How does a binder hold on to a surface where greasy side chains, charges and exposed backbone all lie side by side? It has to cover the nonpolar groups without stranding the polar ones away from water. That is the problem posed by our target, a mobile element protein from Nonomuraea, at a site made of strands, a loop and a helical face.

Here is the target sequence, which may be one domain of the protein: MGINVELLRHEPPARPLAKGKRQERPVFTVLEQVIDWDGLLPQLLGRVYNSGRTPTIDRIDPHGYVIFDEAQVRSLLVELPQLAKVAHEESEQQMVRELQRLSTACLATPGLQLCFNGD

And here is the nanobody we start from: EVQLVESGGGLVQPGRSLTLSCAASGFDVDYLIHGWYRQAPGKQRELVAAIQRLSTRYADSVKGRFTISRDNAKNSIYLQMNSLRPEDTALYYCARLLLYGGEYIPDVWGQGTQVTVSS

Folding the sequences together gives this model.
């Protein structure tokens, strides 16, 4: 079981909401989805968990659904070198490079969010 | 105006090879998962191969005979089908996919290309 990583764009409502009504759930377009078929990301997260150096990475729930806003993605990008240090196999290093790429893409365009989707 | 267009189907003898192509427009193929499905008469569509940036997956019935690949420069997905059998006879579809809870969710389909394997 792995953690899939998604780059999301928030969509405004197709028409204005009635006065006093709120959209109950945000509507997102999934711009990119990187699939962790081999379960590499939970293994990497475990190697840095509670190290004191990766507080943002520690918030990723391998069994849950976590969406990071812009500030959290900035913190994640700063912490990713710590994850790279524990990525010993090429496939693990490639996963860290994909996280770096998605985090950078998320920050390059306003209104994007990064989602971690565990099982 | 997101589109997938399949080509390359035809009539072939058992044991021969065929390459299917899927040209994408309106998005970049390496952002999301893509797969080839097939549907034989009277049967449900089944996923035979899937590809994403990091890896590929195959149905057991085609492992070792079919190879899915991606060409980012041509924005295209391919299915190389070797050692074809009569039971591979089907309408083959290219699809763009999301993966949630272990389930593939197609969001864009091509129109399909017929493969017929017969003496």
């Amino acid at each position: 079981m792995g953690i899939n990583v998604e780059l999301l764009r928030h969509e405004p409502p197709a028409r204005p909401l009635a006065k006093g009504k709120r959209q109950e759930r945000p509507v997102f377009t999934v711009l990119e989805q990187v699939i962790d078929w081999d379960g590499l990301l939970p293994q990497l997260l475990g190697r840095v968990y509670n190290s004191g150096r990766t507080p943002t990475i520690d918030r990723i729930d391998p069994h849950g659904y976590v969406i990071f806003d812009e500030a959290q993605v900035r913190s994640l990008l700063v912490e990713l070198p710590q994850l790279a240090k524990v990525a010993h196999e090429e496939s693990e290093q490639q996963m860290v490079r994909e996280l770096q790429r998605l985090s950078t893409a998320c920050l390059a365009t306003p209104g994007l969010q990064l989602c971690f989707n565990g099982d | 105006e997101v589109q997938l267009v399949e080509s390359g189907g035809g009539l072939v003898q058992p044991g021969r090879s065929l390459t299917l192509s899927c040209a994408a427009s309106g998005f970049d193929v390496d952002y999301l998962i893509h797969g080839w499905y097939r549907q034989a008469p009277g049967k449900q569509r089944e996923l035979v191969a899937a590809i994403q940036r990091l890896s590929t997956r195959y149905a057991d019935s085609v492992k070792g005979r079919f190879t899915i690949s991606r060409d980012n420069a041509k924005n295209s997905i391919y299915l190389q089908m070797n050692s074809l059998r009569p039971e591979d006879t089907a309408l083959y579809y290219c699809a763009r996919l999301l993966l949630y809870g272990g389930e593939y969710i197609p969001d864009v389909w091509g129109q399909g290309t017929q493969v017929t394997v017969s003496s």

Every structure and every shift in binding that follows comes from computation, with nothing measured at the bench. Numbering runs sequentially along each chain, without an antibody scheme. I mark the target's residues as such, and all others belong to the binder.

We begin in CDR1 with p.Tyr31Thr. The tyrosine rests against target Glu32, and its backbone hydrogen bonds to that of target Gln33. This mutant is predicted to bind more tightly and becomes the running best. Threonine makes the same contacts, so they do not explain the gain.

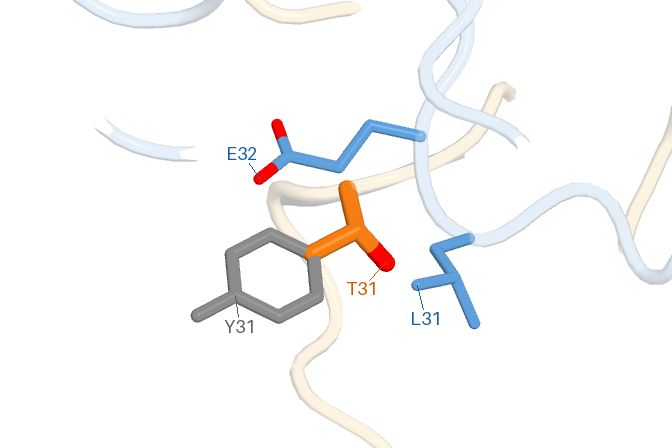
The change p.Tyr31Thr, with the old side chain gray, the new one orange, and target Leu31 and Glu32 blue. Only one of the repeated predictions is pictured each time, with dashes for its possible hydrogen bonds; the text goes by what most predictions agree on, which may be fewer bonds.

Next, p.Thr31Arg replaces that threonine, together with p.Leu99Asn in CDR3, where leucine touches target Ile35 and makes a backbone hydrogen bond to target Gln33. Predicted binding is about the same, and the running best stays. Both new residues keep the old contacts, and Asn99 adds a hydrogen bond to target Asn4. Such a bond may only repay the cost of shedding water, or the two changes may offset each other.

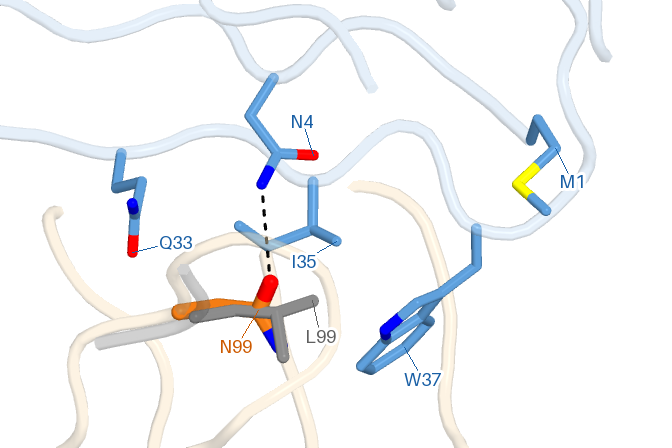
The change p.Leu99Asn among target Asn4, Gln33, Ile35 and Trp37.

In CDR2, p.Arg57Ile replaces an arginine lying against target Trp37. The modelled interface deteriorates. Isoleucine still touches the ring, and Thr31 even gains a hydrogen bond to the backbone of target Leu31. Perhaps arginine's reach or charge supplies something that nonpolar contact alone cannot.

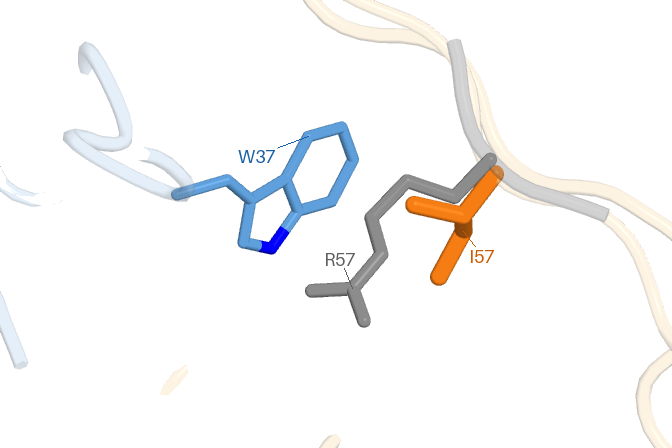
The change p.Arg57Ile beside target Trp37.

Now we pair p.Thr31Arg with p.Arg53Tyr. Thr31 meets target Glu32 and Gln33, while Arg53 in CDR2 forms a salt bridge with target Glu98 and lies against the like-charged target Arg101. The mutant is predicted to bind far more weakly, and it has no reliable placement on the target. Since Arg31 is tolerated in the earlier pair, suspicion falls on losing the salt bridge, though that change is not tested alone.

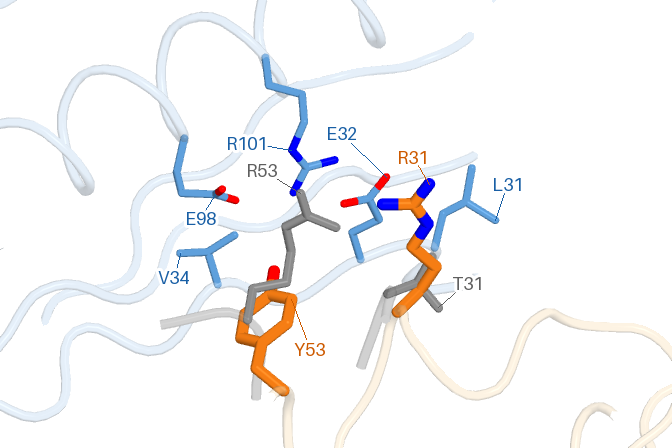
The changes p.Thr31Arg and p.Arg53Tyr, with target Glu32, Glu98 and Arg101.

Next door, p.Leu54Lys alters a leucine nestled among target Val34, Gln94, Met95 and Glu98. Here the modelled interface deteriorates sharply. Lysine finds no lasting partner, Gln52 loses its hydrogen bond to the backbone of target Ile35, and Arg53 leaves target Arg101. This partly greasy niche between strand and helix probably cannot accommodate a charged amine.

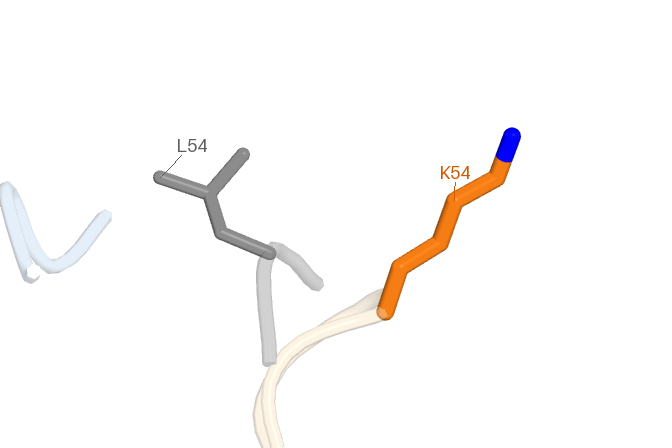
The change p.Leu54Lys, with the old binder laid onto the new pose.

What about p.Ala50Lys with p.Ser55Thr? Both original residues are small and sit against target Trp37. Predicted binding is much weaker, and no trustworthy pose emerges. A long, charged lysine could crowd the ring, but threonine's added methyl group could also contribute.

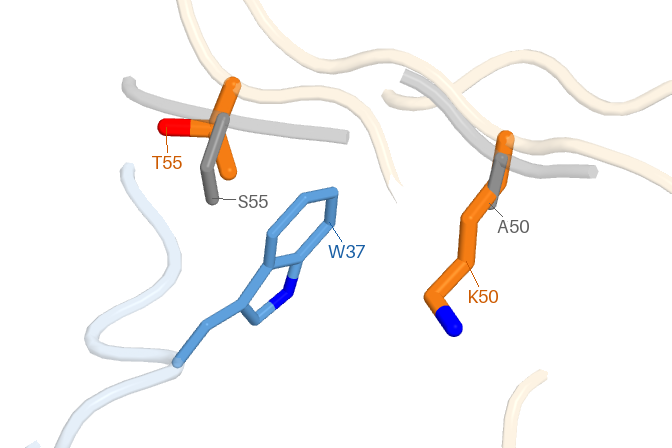
The changes p.Ala50Lys and p.Ser55Thr around target Trp37.

In CDR3, p.Leu98Asn swaps a leucine that touches target Val30 for a polar residue of similar size. The result is predicted to bind more weakly. Asparagine only grazes target Val30 and Gln33, and Leu99 loses its backbone hydrogen bond to the latter. The nonpolar contact may help hold the neighbouring backbone in position.

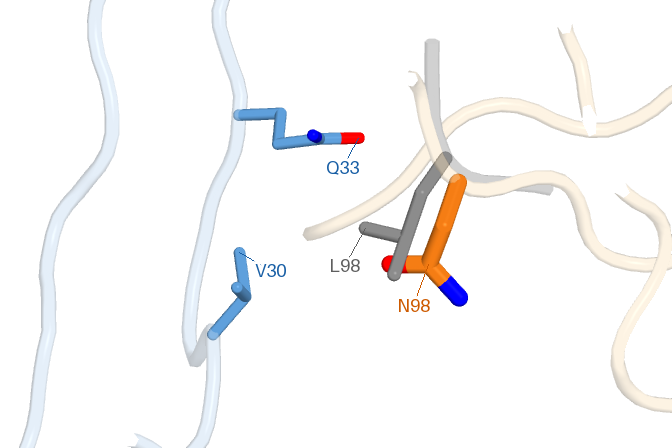
The change p.Leu98Asn near target Val30 and Gln33.

Back in CDR1, we combine p.Thr31Tyr and p.Leu32Asn, where both old residues lie along target Glu32 and Gln33. The modelled interface deteriorates severely, leaving no dependable pose. The starting design docks with Tyr31, so the loss of leucine's packing against the strand is the likelier cause, although the two may compound each other.

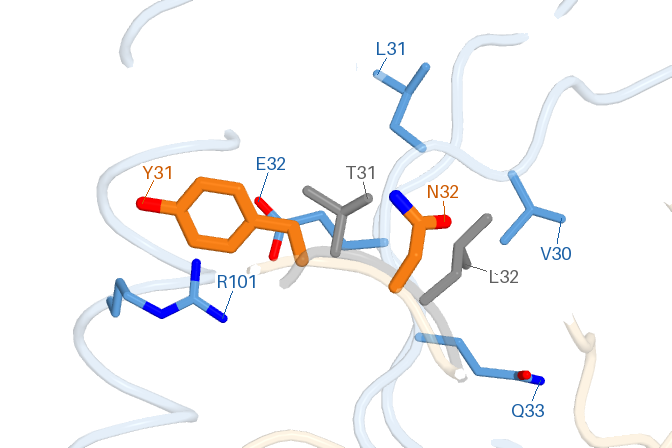
The changes p.Thr31Tyr and p.Leu32Asn, laid onto the earlier design's pose, with target Val30, Leu31, Glu32 and Gln33.

With p.Arg57Ser, the arginine against target Trp37 gives way to a short polar residue. Weaker binding is predicted. Serine makes no stable contact, Ser55 slips off target Trp37, and Leu54 parts from target Val34. The long arginine may therefore help seat this stretch of CDR2.

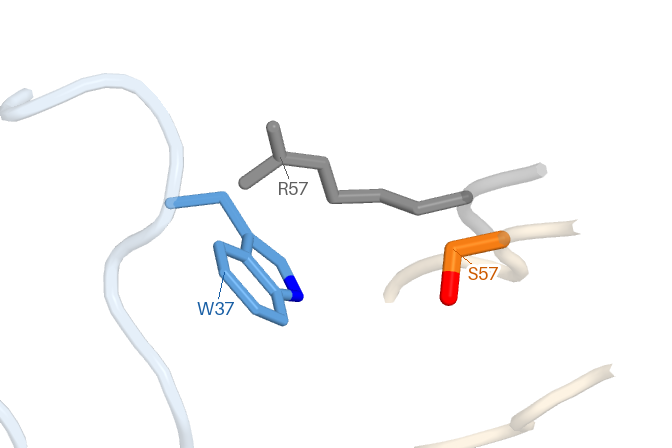
The change p.Arg57Ser beside target Trp37.

The next mutant carries p.Ile33Phe in CDR1 and p.Tyr100Thr in CDR3. Ile33 touches target Ile35, while Tyr100 leans on target Glu6 and hydrogen bonds to it. This pair is predicted to bind much more weakly, with no convincing placement. Phenylalanine might be too bulky, or the tyrosine's contacts might be missed, and this mutant cannot tell us which.

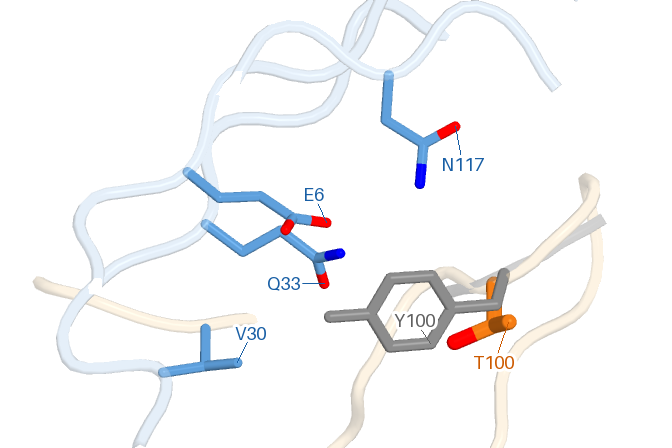
The change p.Tyr100Thr, laid onto the earlier design's pose, with target Glu6, Val30, Gln33 and Asn117.

On its own, p.Tyr100Gly removes the side chain that meets target Glu6. The modelled interface holds about level, and we keep the running best. Glycine has no persistent contact, which suggests that the tyrosine's hydrogen bond is worth little, perhaps because water serves the glutamate equally well.

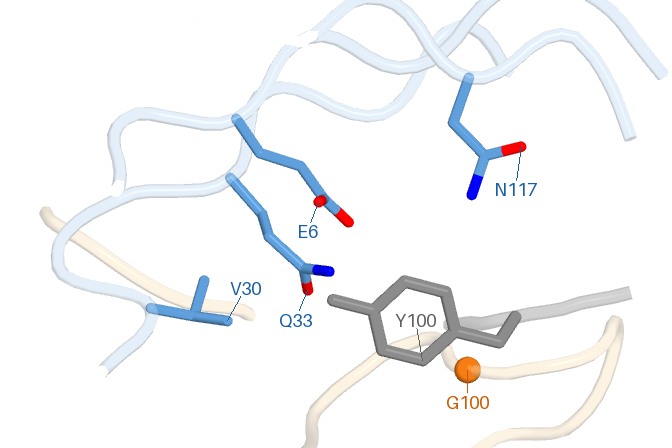
The change p.Tyr100Gly, with target Glu6, Val30, Gln33 and Asn117.

Then p.Tyr100Trp puts a larger ring in place of that same partner of target Glu6. Predicted binding is essentially unchanged, so tyrosine stays. Tryptophan settles against nothing on the target. With both size extremes tolerated here, Phe33 becomes the stronger suspect in the earlier pair.

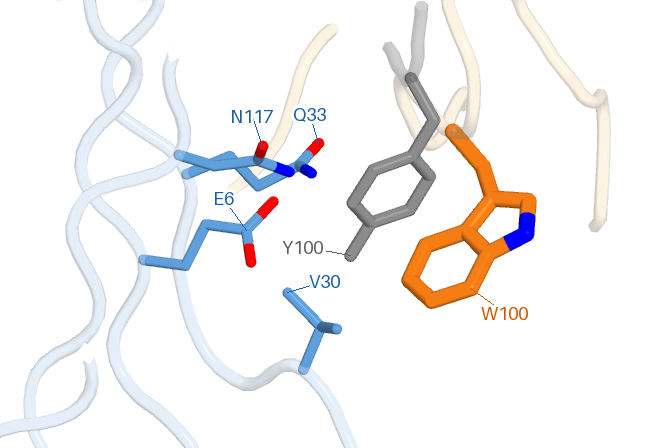
The change p.Tyr100Trp, with target Glu6, Val30, Gln33 and Asn117.

Consider p.Ile33Ala with p.Leu99His. Both old side chains touch target Ile35, and Leu99 has its backbone hydrogen bond to target Gln33. The modelled interface improves greatly, giving a new running best. His99 keeps the leucine's contacts and adds backbone and side-chain hydrogen bonding to target Asn4. Ala33 only brushes target Ile35, and Leu54 loses touch with target Glu98. The smaller residue may make room for histidine to reach its polar partner, but neither change can take the credit alone.

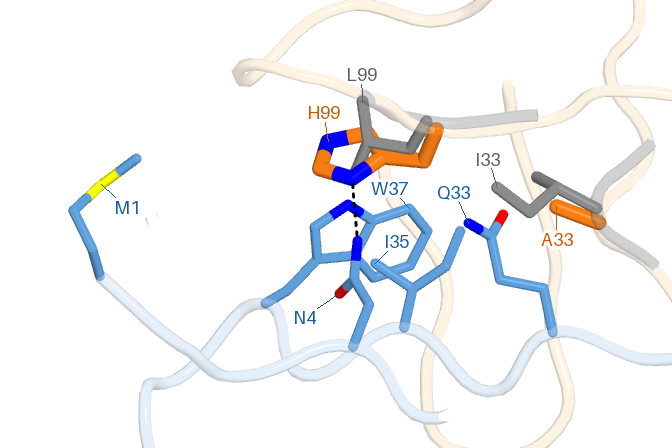
The changes p.Ile33Ala and p.Leu99His among target Asn4, Gln33, Ile35 and Trp37.

On this background come p.Leu97Tyr and p.Tyr104Gly, both in CDR3. Leu97 scarcely reaches target Gln33, whereas Tyr104 rests on target Trp37 and hydrogen bonds to it. The mutant is predicted to bind more weakly. Gly104 holds no contact, and Tyr97 merely skims target Ile35 and Trp37. Among other shifts, His99 trades its bonds to target Asn4 for one to target Trp37. The new ring apparently fails to replace the old one, though it may also disturb the loop itself.

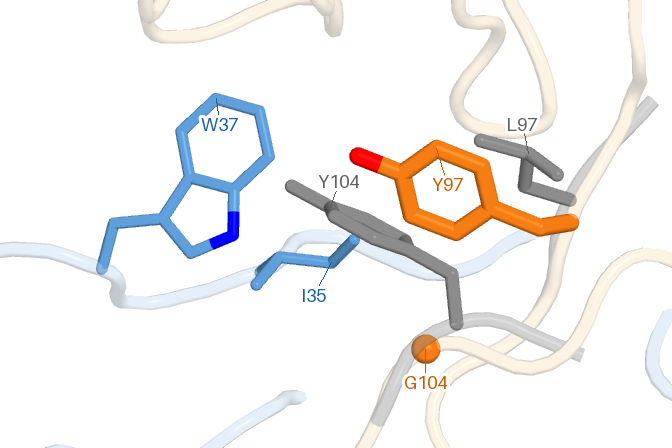
The changes p.Leu97Tyr and p.Tyr104Gly near target Ile35 and Trp37.

We turn to p.Arg57Trp. In the running best, this arginine lies on target Trp37 and also forms a salt bridge with target Asp38. The modelled interface deteriorates. Tryptophan gains no steady hold, and Arg53 loses a backbone hydrogen bond to target Gln94. Branched, small and aromatic replacements all fall short, plausibly because none combines a flexible stalk with a positive tip.

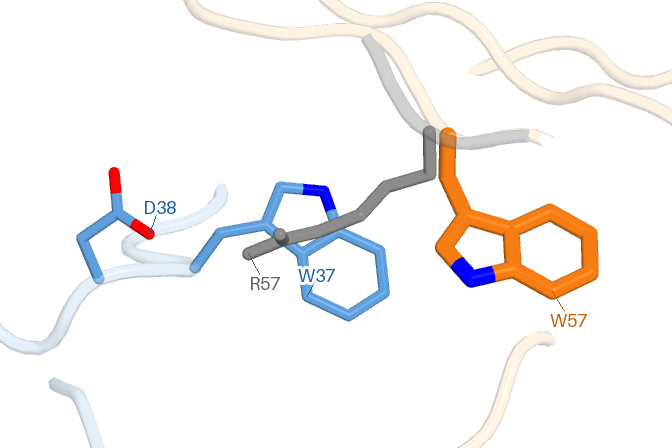
The change p.Arg57Trp beside target Trp37 and Asp38.

Now take p.Gln52Gly with p.Leu54Gly. Gln52 touches target Ile35 and Trp37 and hydrogen bonds to the former's backbone, while Leu54 sits among target Val34, Gln94 and Met95. Far weaker binding is predicted. Neither glycine keeps a contact, Arg53 loses its hold on target Gln94 and Arg101, and Arg57 comes off target Trp37. Lost packing and a floppier CDR2 could both be responsible.

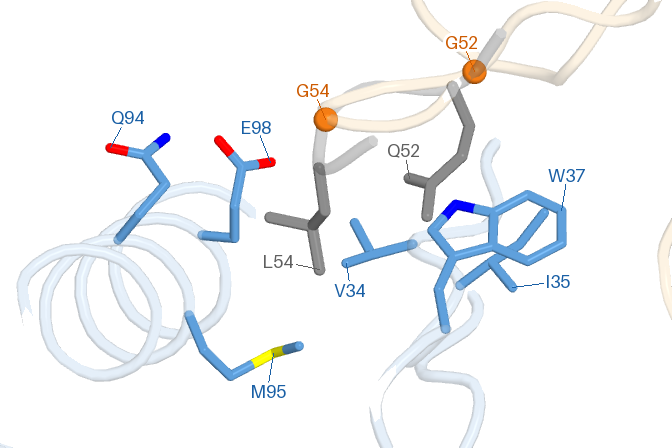
The changes p.Gln52Gly and p.Leu54Gly, with target Val34, Ile35, Trp37, Gln94 and Met95.

Another mutant joins p.Ser55Gly to p.His99Tyr. Ser55 touches target Trp37, and His99 engages target Asn4, Gln33 and Ile35. It is predicted to bind more tightly and becomes the running best. Tyr99 gives up the side-chain bond to target Asn4, keeps the backbone bonds, and covers target Trp37 as well as Ile35. Gly55 hardly meets that tryptophan. Broader aromatic packing may be the reason, though glycine could also let CDR2 relax.

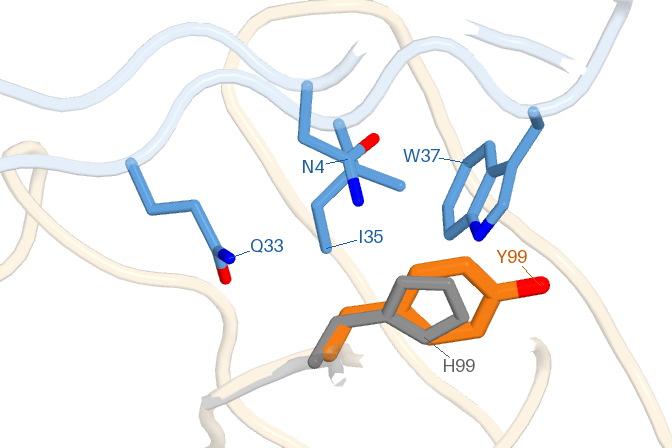
The change p.His99Tyr among target Asn4, Gln33, Ile35 and Trp37.

That mutant ranks highest in the series. It differs from the start by p.Tyr31Thr, p.Ile33Ala, p.Ser55Gly and p.Leu99Tyr, and it is predicted to bind far more tightly, through a confidently modelled interface.

Here is its sequence: EVQLVESGGGLVQPGRSLTLSCAASGFDVDTLAHGWYRQAPGKQRELVAAIQRLGTRYADSVKGRFTISRDNAKNSIYLQMNSLRPEDTALYYCARLLYYGGEYIPDVWGQGTQVTVSS

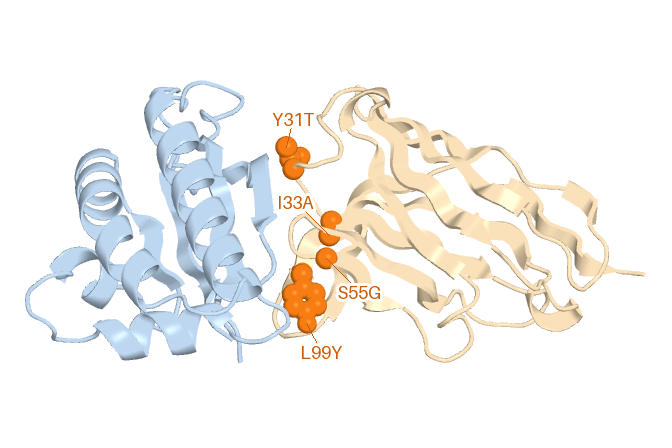
The whole final complex, with the target pale blue, the binder pale orange, and side chains that differ from the start as orange spheres.

So what does this target want? Along its strands, the predictions favor backbone hydrogen bonds from binder positions 31 and 99, flanked by leucines at 32 and 98, with threonine preferred to tyrosine at 31. Around target Ile35 and Trp37, they favor an aromatic residue at 99 together with small ones at 33 and 55, and keeping Gln52 and Tyr104, although all of that evidence comes from paired changes. They also favor nonpolar Leu54 between strand and helix, and arginines at 53 and 57 facing target Glu98 and Asp38. Position 100 appears forgiving.

The predictions argue against lysine at 54, asparagine at 98 and replacing Arg57. Less certainly, they warn against bulk at 33 or 50, a polar residue at 32, and stripping the side chains from 52 and 54 together. The favored binder covers the greasy patches without crowding them and meets the acids beside CDR2 with positive charge.